Designing a nanobody against a clostridial helix-turn-helix protein

The site on this target, a helix-turn-helix domain-containing protein from Clostridia, poses a mixed chemical problem. Exposed hydrophobic side chains lie beside a strand and loop bearing lysines and aspartates, so a binder must accommodate both oily surface and charges of either sign.

Target sequence: MARKDECREFKSMDDLPLMLTPYDLRDFLGKGQRQTYELINRDDFPKVKDGPHIKIPKWLLIEYINDKVRKGEPL

Starting nanobody: QVQLQESGGGLVQAGGSLRLSCAASGSTSSIVIMGWYRQAPGKQRELVAHSTNIGYTDYADSVKGRFTISRDNAKNTVYLQMNSLKPEDTAVYYCNAIARISKGDYEPYWGQGTQVTVSS

In silico complex, binder last:
């Protein structure tokens, strides 16, 4: 079933909003809040700070994920 | 530093068209996304459309098929062609640019806004 996971992952990304909140990211990743913020706080994770709010642009998130997959690094 | 200047807003009857322009100046090579947001009175600012530096575009569901974002890279200008306008499109439209500051760190820049009013 390995190739089926690739297709489902692609469909899940198509469902993402254009600008994700941390809540949207948590929901997409299926992780807890602490784990999600650990990801967001990485130096290389793409985030836009707009006052007290953080937004994650969909296409930058996709680029980040693809880079991690290409390098064999964990998300 | 990025500066954004919008133009092209105005009053139009329902069913009409307008074209918004946004010229970017300053550190324009750091821009990765340009887009348009809008804010109606009493509502939160919402994303309308964006265009990435690698040619992808995307739209809010409420404007798909009616609005088109385009870029003129030589002029560092983004346009929003708005067709089949509805009273619900009435808002202040803001140009937005997202620029890379450092690895993983991006910052938004905003124009002053241009009023679009659609009469029924």
């Amino acid at each position: 079933m390995a190739r089926k996971d690739e297709c489902r992952e692609f469909k899940s990304m198509d469902d993402l909003p254009l600008m994700l909140t941390p809540y949207d990211l948590r929901d997409f990743l299926g992780k807890g809040q602490r784990q999600t913020y650990e990801l967001i706080n990485r130096d290389d994770f793409p985030k836009v700070k707009d006052g007290p709010h953080i937004k994650i642009p969909k296409w930058l998130l996709i680029e980040y994920i693809n880079d991690k997959v290409r390098k064999g690094e964990p998300l | 530093q990025v500066q954004l200047q919008e133009s092209g807003g105005g009053l139009v009857q329902a069913g009409g068209s307008l074209r918004l322009s946004c010229a970017a100046s300053g550190s324009t090579s750091s821009i990765v996304i340009m887009g348009w947001y809008r804010q109606a009175p009493g509502k939160q600012r919402e994303l309308v459309a964006h265009s990435t530096n690698i040619g992808y575009t995307d739209y809010a569901d409420s404007v798909k098929g009616r609005f088109t974002i385009s870029r003129d890279n030589a002029k560092n200008t983004v346009y929003l062609q708005m067709n089949s306008l509805k009273p619900e499109d009435t808002a202040v439209y803001y140009c937005n640019a997202i620029a890379r500051i450092s690895k993983g760190d991006y910052e938004p820049y905003w124009g002053q806004g241009t009023q679009v009013t659609v009469s029924s």

Numbering is sequential along each chain, with no antibody scheme. Residues belong to the nanobody unless marked as the target's. Initially, CDR1 touches target P57 and L60, CDR2 covers target L18 and W59, and CDR3 follows the strand around target K47 and V48.

All structures, and every verdict of stronger, weaker or unchanged binding, come from computation rather than experiment. Each mutant is made from, and compared with, the parent sequence, meaning the best design so far.

1. Problem: What follows from T to N at position 52 in CDR2 and Y to M at position 106 in CDR3? Solution: The mutant is a better predicted binder and becomes the parent sequence. Position 52 still rests against target W59. Flexible M106 keeps the tyrosine's contacts, adding packing against target K47 and P57 and a backbone hydrogen bond with target K49. G104 gains a backbone bond with target D43, and D105 forms salt bridges with target K47 and K49. CDR3 appears better seated, though neither replacement can be credited alone.

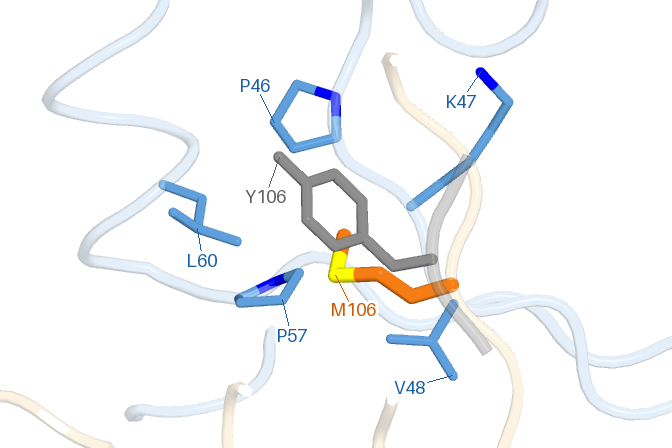
Y to M at position 106 beside target P46, V48, P57 and L60, with the old side chain gray, the new orange and target residues blue. Each close-up shows one of several predicted models, with close polar atoms joined by dashes; the text counts only contacts that most of the models share.

2. Problem: How does D to N at position 105 in CDR3 fare? Solution: It yields a better predicted binder and is kept. The salt bridges to target K47 and K49 give way to a hydrogen bond with target D43, while K103 leaves target D44 for a salt bridge with target D43. A neutral amide may suit this acidic loop better than another carboxylate.

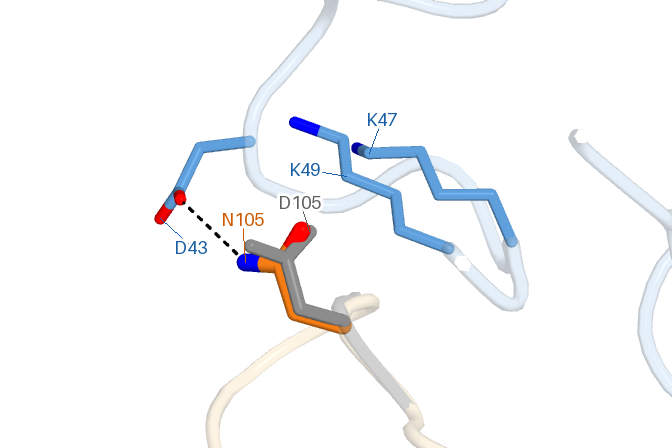
D to N at position 105, with target D43, K47 and K49.

3. Problem: What about V to I at position 32 in CDR1 with P to K at position 108 in CDR3? Solution: This mutant is expected to be a much weaker binder. In the parent sequence, V32 touches target W59 and P108 touches target D50. The mutant cannot be placed reliably, leaving its contacts unknown.

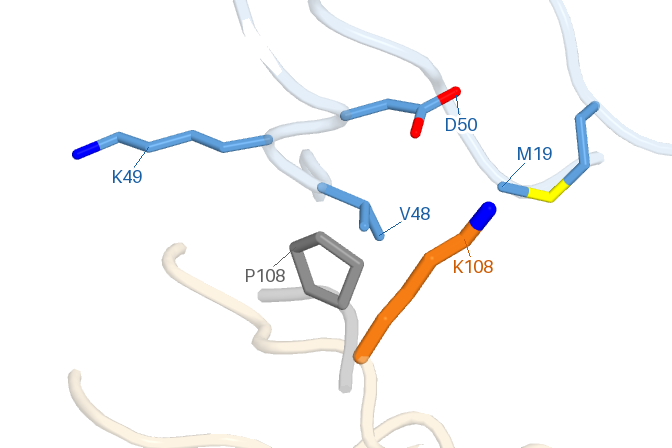
P to K at position 108, near target V48, K49 and D50.

4. Problem: What does I to Q at position 98 in CDR3 do? Solution: It makes a far poorer predicted binder, with no dependable binding geometry. I98 lies against target V48, so a polar amide probably spoils a hydrophobic contact.

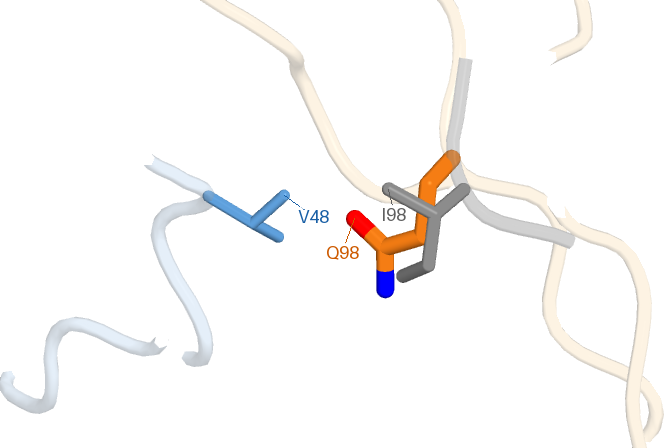
I to Q at position 98, beside target V48.

5. Problem: How does N to L at position 52 in CDR2 compare? Solution: The mutant is expected to be a weaker binder. Leucine keeps target W59 and reaches target L60, and several contacts appear elsewhere. However, H50 and Y56 lose target L18, and I54 moves from target W59 to target E63. The rearrangement seems to cost more than it gains.

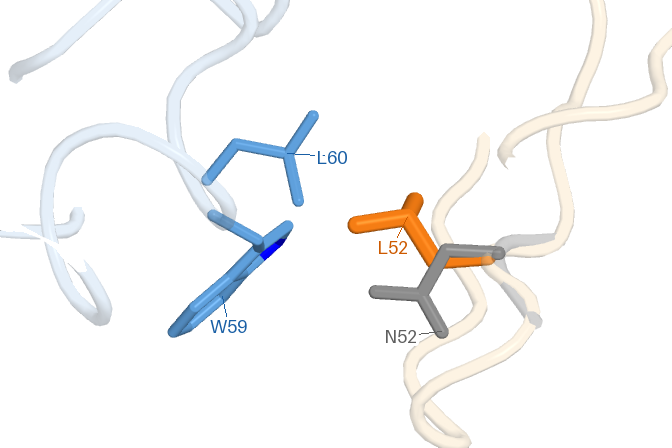
N to L at position 52 near target W59 and L60, with the old binder overlaid on the new pose.

6. Problem: What results from Y to E at position 56 in CDR2 and K to L at position 103 in CDR3? Solution: The pair gives a better predicted binder and is carried forward. Position 56 still touches target L18, whose backbone gains a hydrogen bond with D58. Position 103 trades its salt bridge with target D43 for packing against target D44, and N105 loses its bond to target D43. Those two polar links therefore look dispensable.

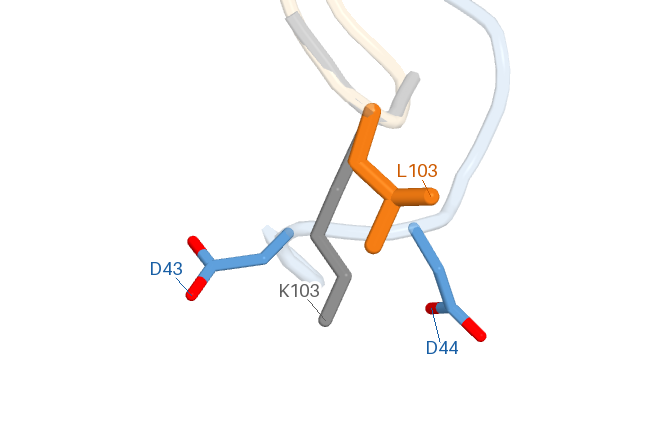
K to L at position 103, with target D43 and D44.

7. Problem: What happens with D to E at position 58 in CDR2 and I to Y at position 98 in CDR3? Solution: A much weaker binder is expected, and its placement is uncertain. In the parent sequence, D58 bonds to the backbone of target L18 and I98 meets target V48. Either larger side chain might disturb a close fit.

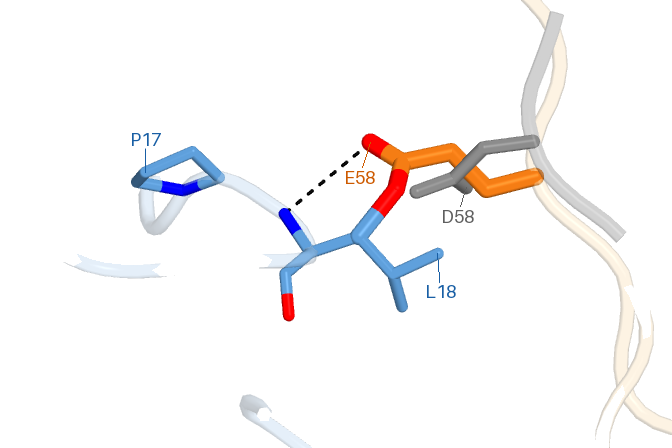
D to E at position 58, beside target P17 and L18.

8. Problem: How do E to Y at position 56 and M to Y at position 106 fare? Solution: Restoring both tyrosines gives a poorer predicted binder. Position 56 stays on target L18. Y106 keeps both backbone bonds and packs against target K47 but loses target P57, while G104 loses its bond with target D43. The ring may seat CDR3 less well, although position 56 could also contribute.

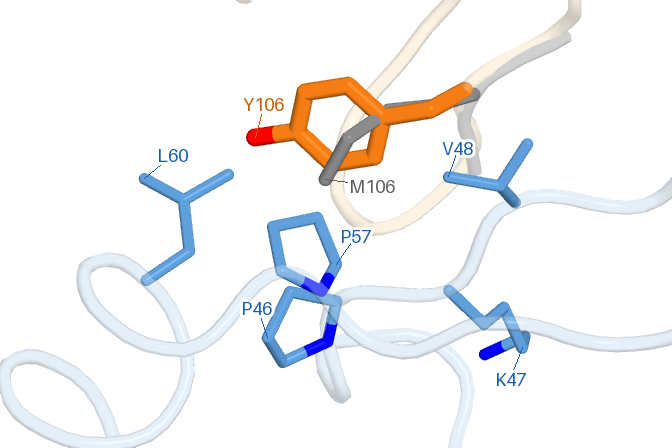
M to Y at position 106, among target P46, K47, V48, P57 and L60.

9. Problem: What comes of I to V at position 98 and P to Q at position 108? Solution: The mutant is a far poorer predicted binder, lacking a trustworthy modelled complex. Shorter valine might reach target V48 less well, or losing proline beside target D50 might loosen CDR3.

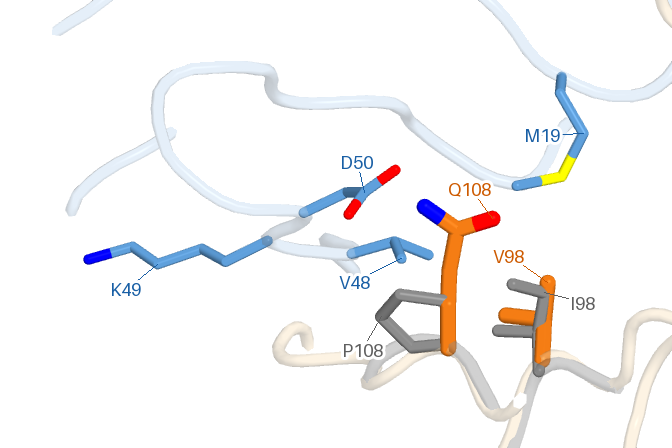
I to V at position 98 and P to Q at position 108, overlaid on the earlier pose near target M19, V48, K49 and D50.

10. Problem: What about L to S at position 103 with P to S at position 108? Solution: This is expected to be a weaker binder. Position 103 leaves target D44 to bond with the backbone of target D43, and position 108 still touches target D50. N105 and W110 gain hydrogen bonds to target D43 and D50, respectively. These contacts do not explain the decline, which may reflect a more flexible loop.

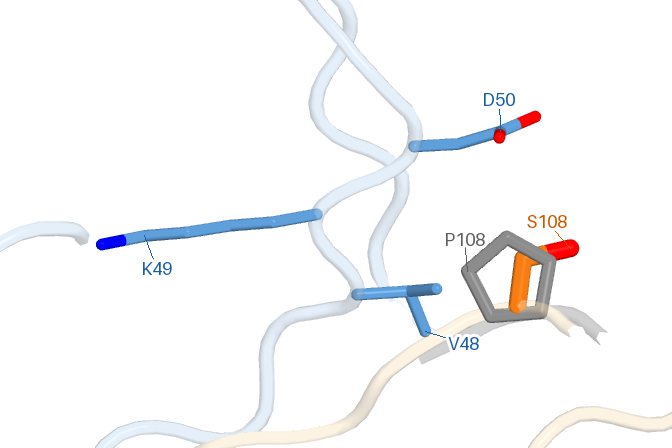
P to S at position 108, with target V48, K49 and D50.

11. Problem: How do N to S at position 105 and P to L at position 108 compare? Solution: They produce a much poorer predicted binder whose contacts cannot be assigned. N105 only grazes target D43 and K47 in the parent sequence, so losing the proline against target D50 is the likelier, though unproven, cause.

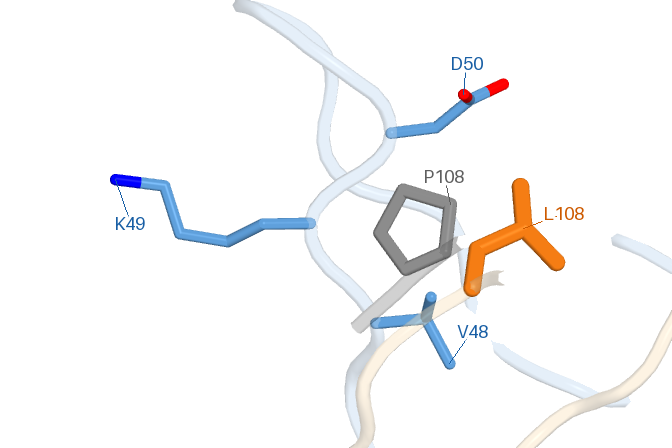
P to L at position 108, near target V48, K49 and D50.

12. Problem: What follows from G to W at position 104 and N to Q at position 105, both in CDR3? Solution: The mutant is expected to be a far weaker binder, and no convincing arrangement emerges. G104 makes backbone bonds with target D43 and K47, where a bulky indole plausibly has no room. The longer amide at 105 could also matter.

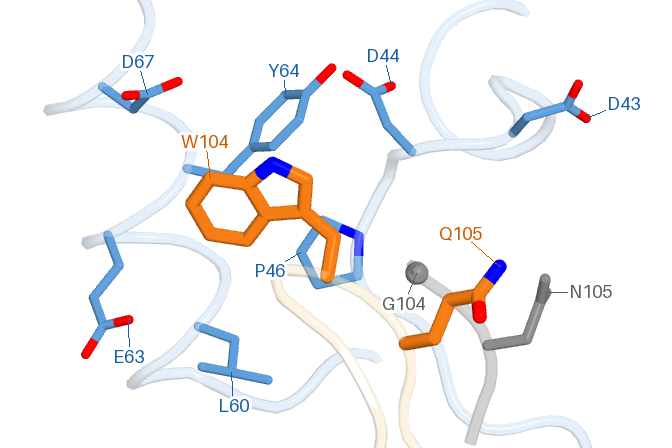
G to W at position 104 and N to Q at position 105, near target D43, D44, P46 and Y64.

13. Problem: What do N to E at position 53 and T to I at position 57, both in CDR2, do? Solution: A stronger binder is expected, and both replacements join the parent sequence. N53 has no consistent partner, whereas E53 hydrogen bonds to target W59. Position 57 only brushes target L18 before and after, making the new bond a plausible but unisolated cause.

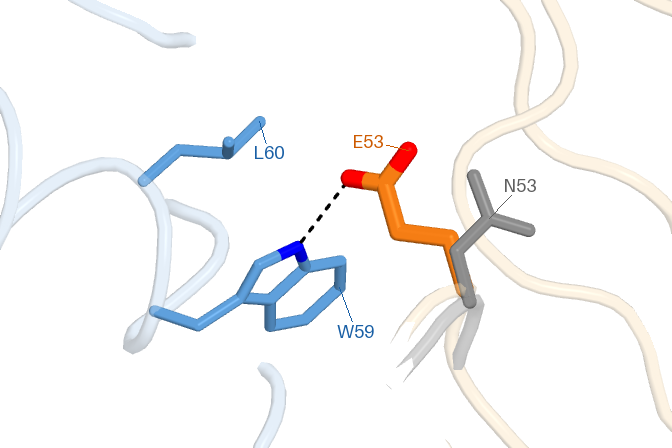
N to E at position 53, with target W59 and L60.

14. Problem: What happens with I to P at position 57 in CDR2 and I to R at position 101 in CDR3? Solution: The result is a much poorer predicted binder. Position 101 has no steady contact either way, and the faint contact of position 57 shifts from target L18 to target W59. V32 loses target W59 and I33 loses target L18 and M19, though new contacts include a salt bridge from D58 to target K58. Proline may distort CDR2 and shift the nanobody.

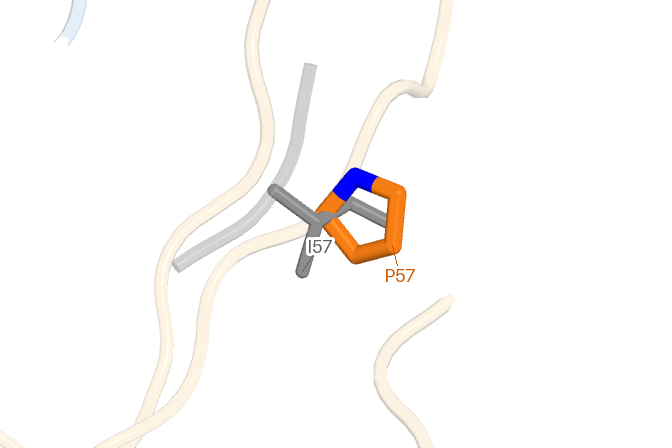
I to P at position 57, with the old binder overlaid on the new pose and no target residue near enough to draw.

15. Problem: How do G to T at position 104 and P to D at position 108 fare? Solution: This mutant is expected to be a much weaker binder, with no reliable orientation. Branched threonine may disrupt the backbone bonds with target D43 and K47, while aspartate may repel target D50.

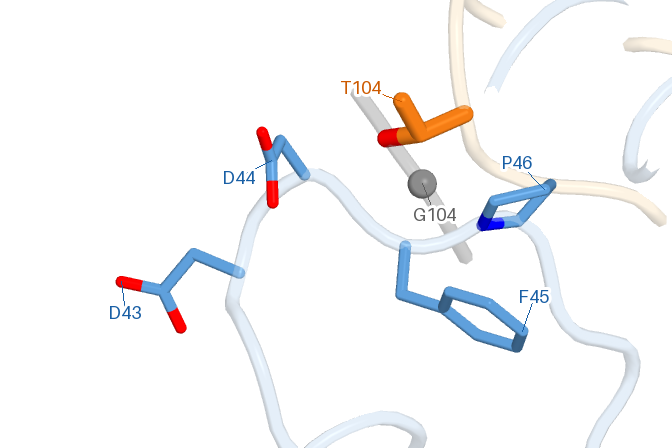
G to T at position 104, beside target D43, D44, F45 and P46.

16. Problem: What results from L to R at position 103 and E to L at position 107, both in CDR3? Solution: The mutant is a comparable predicted binder, and the parent sequence stays. R103 keeps contact with target D44 and adds a salt bridge to it. L107 packs against target K49, which glutamate only skims. These additions bring no evident net benefit.

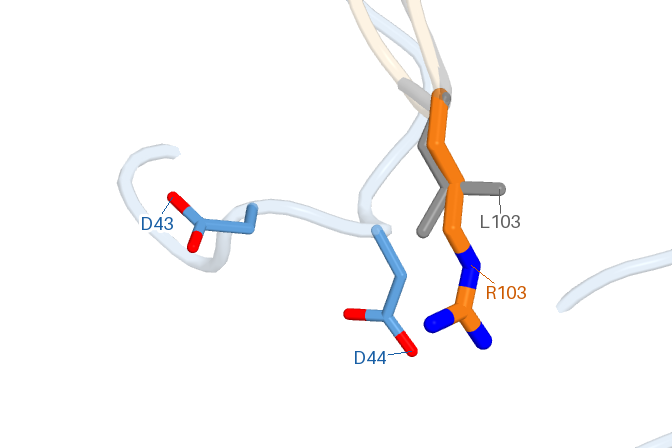
L to R at position 103, with target D43 and D44.

The best design is mutant 13, a far better predicted binder than the start. It carries N52, E53, E56, I57, L103, N105 and M106.

Final sequence: QVQLQESGGGLVQAGGSLRLSCAASGSTSSIVIMGWYRQAPGKQRELVAHSNEIGEIDYADSVKGRFTISRDNAKNTVYLQMNSLKPEDTAVYYCNAIARISLGNMEPYWGQGTQVTVSS

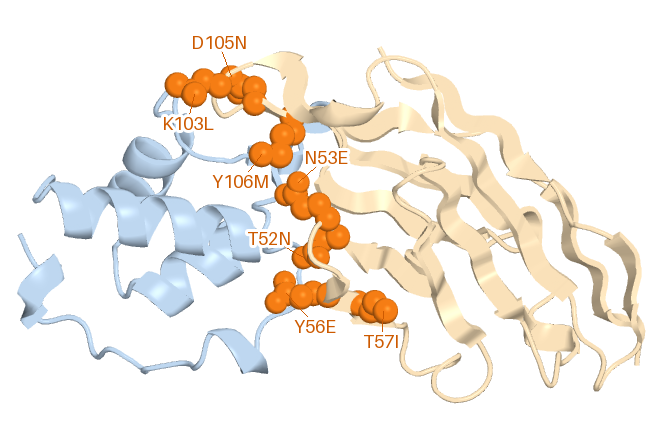
The final complex, with the target pale blue, the binder pale orange and side chains that differ from the start as orange spheres.

The predictions favor a binder that pairs its CDR3 backbone with target D43, K47 and K49. They prefer tiny glycine at 104, flexible methionine at 106 against target P46, V48, P57 and L60, and hydrophobic isoleucine at 98 against target V48. Neutral asparagine outdoes aspartate at 105, and rigid proline suits 108, while 103 appears to accept leucine or arginine.

Across target L18, M19 and W59, they favor packing by V32, I33, H50 and I54, with polar residues alongside: N52 and E53 at target W59, and E56 and D58 at target L18.

They disfavor glutamine at 98 and leucine at 52. Replacing G104 or P108, or putting proline at 57, also looks risky, although that evidence comes only from paired replacements. Extra salt bridges or hydrogen bonds do not by themselves ensure stronger predicted binding.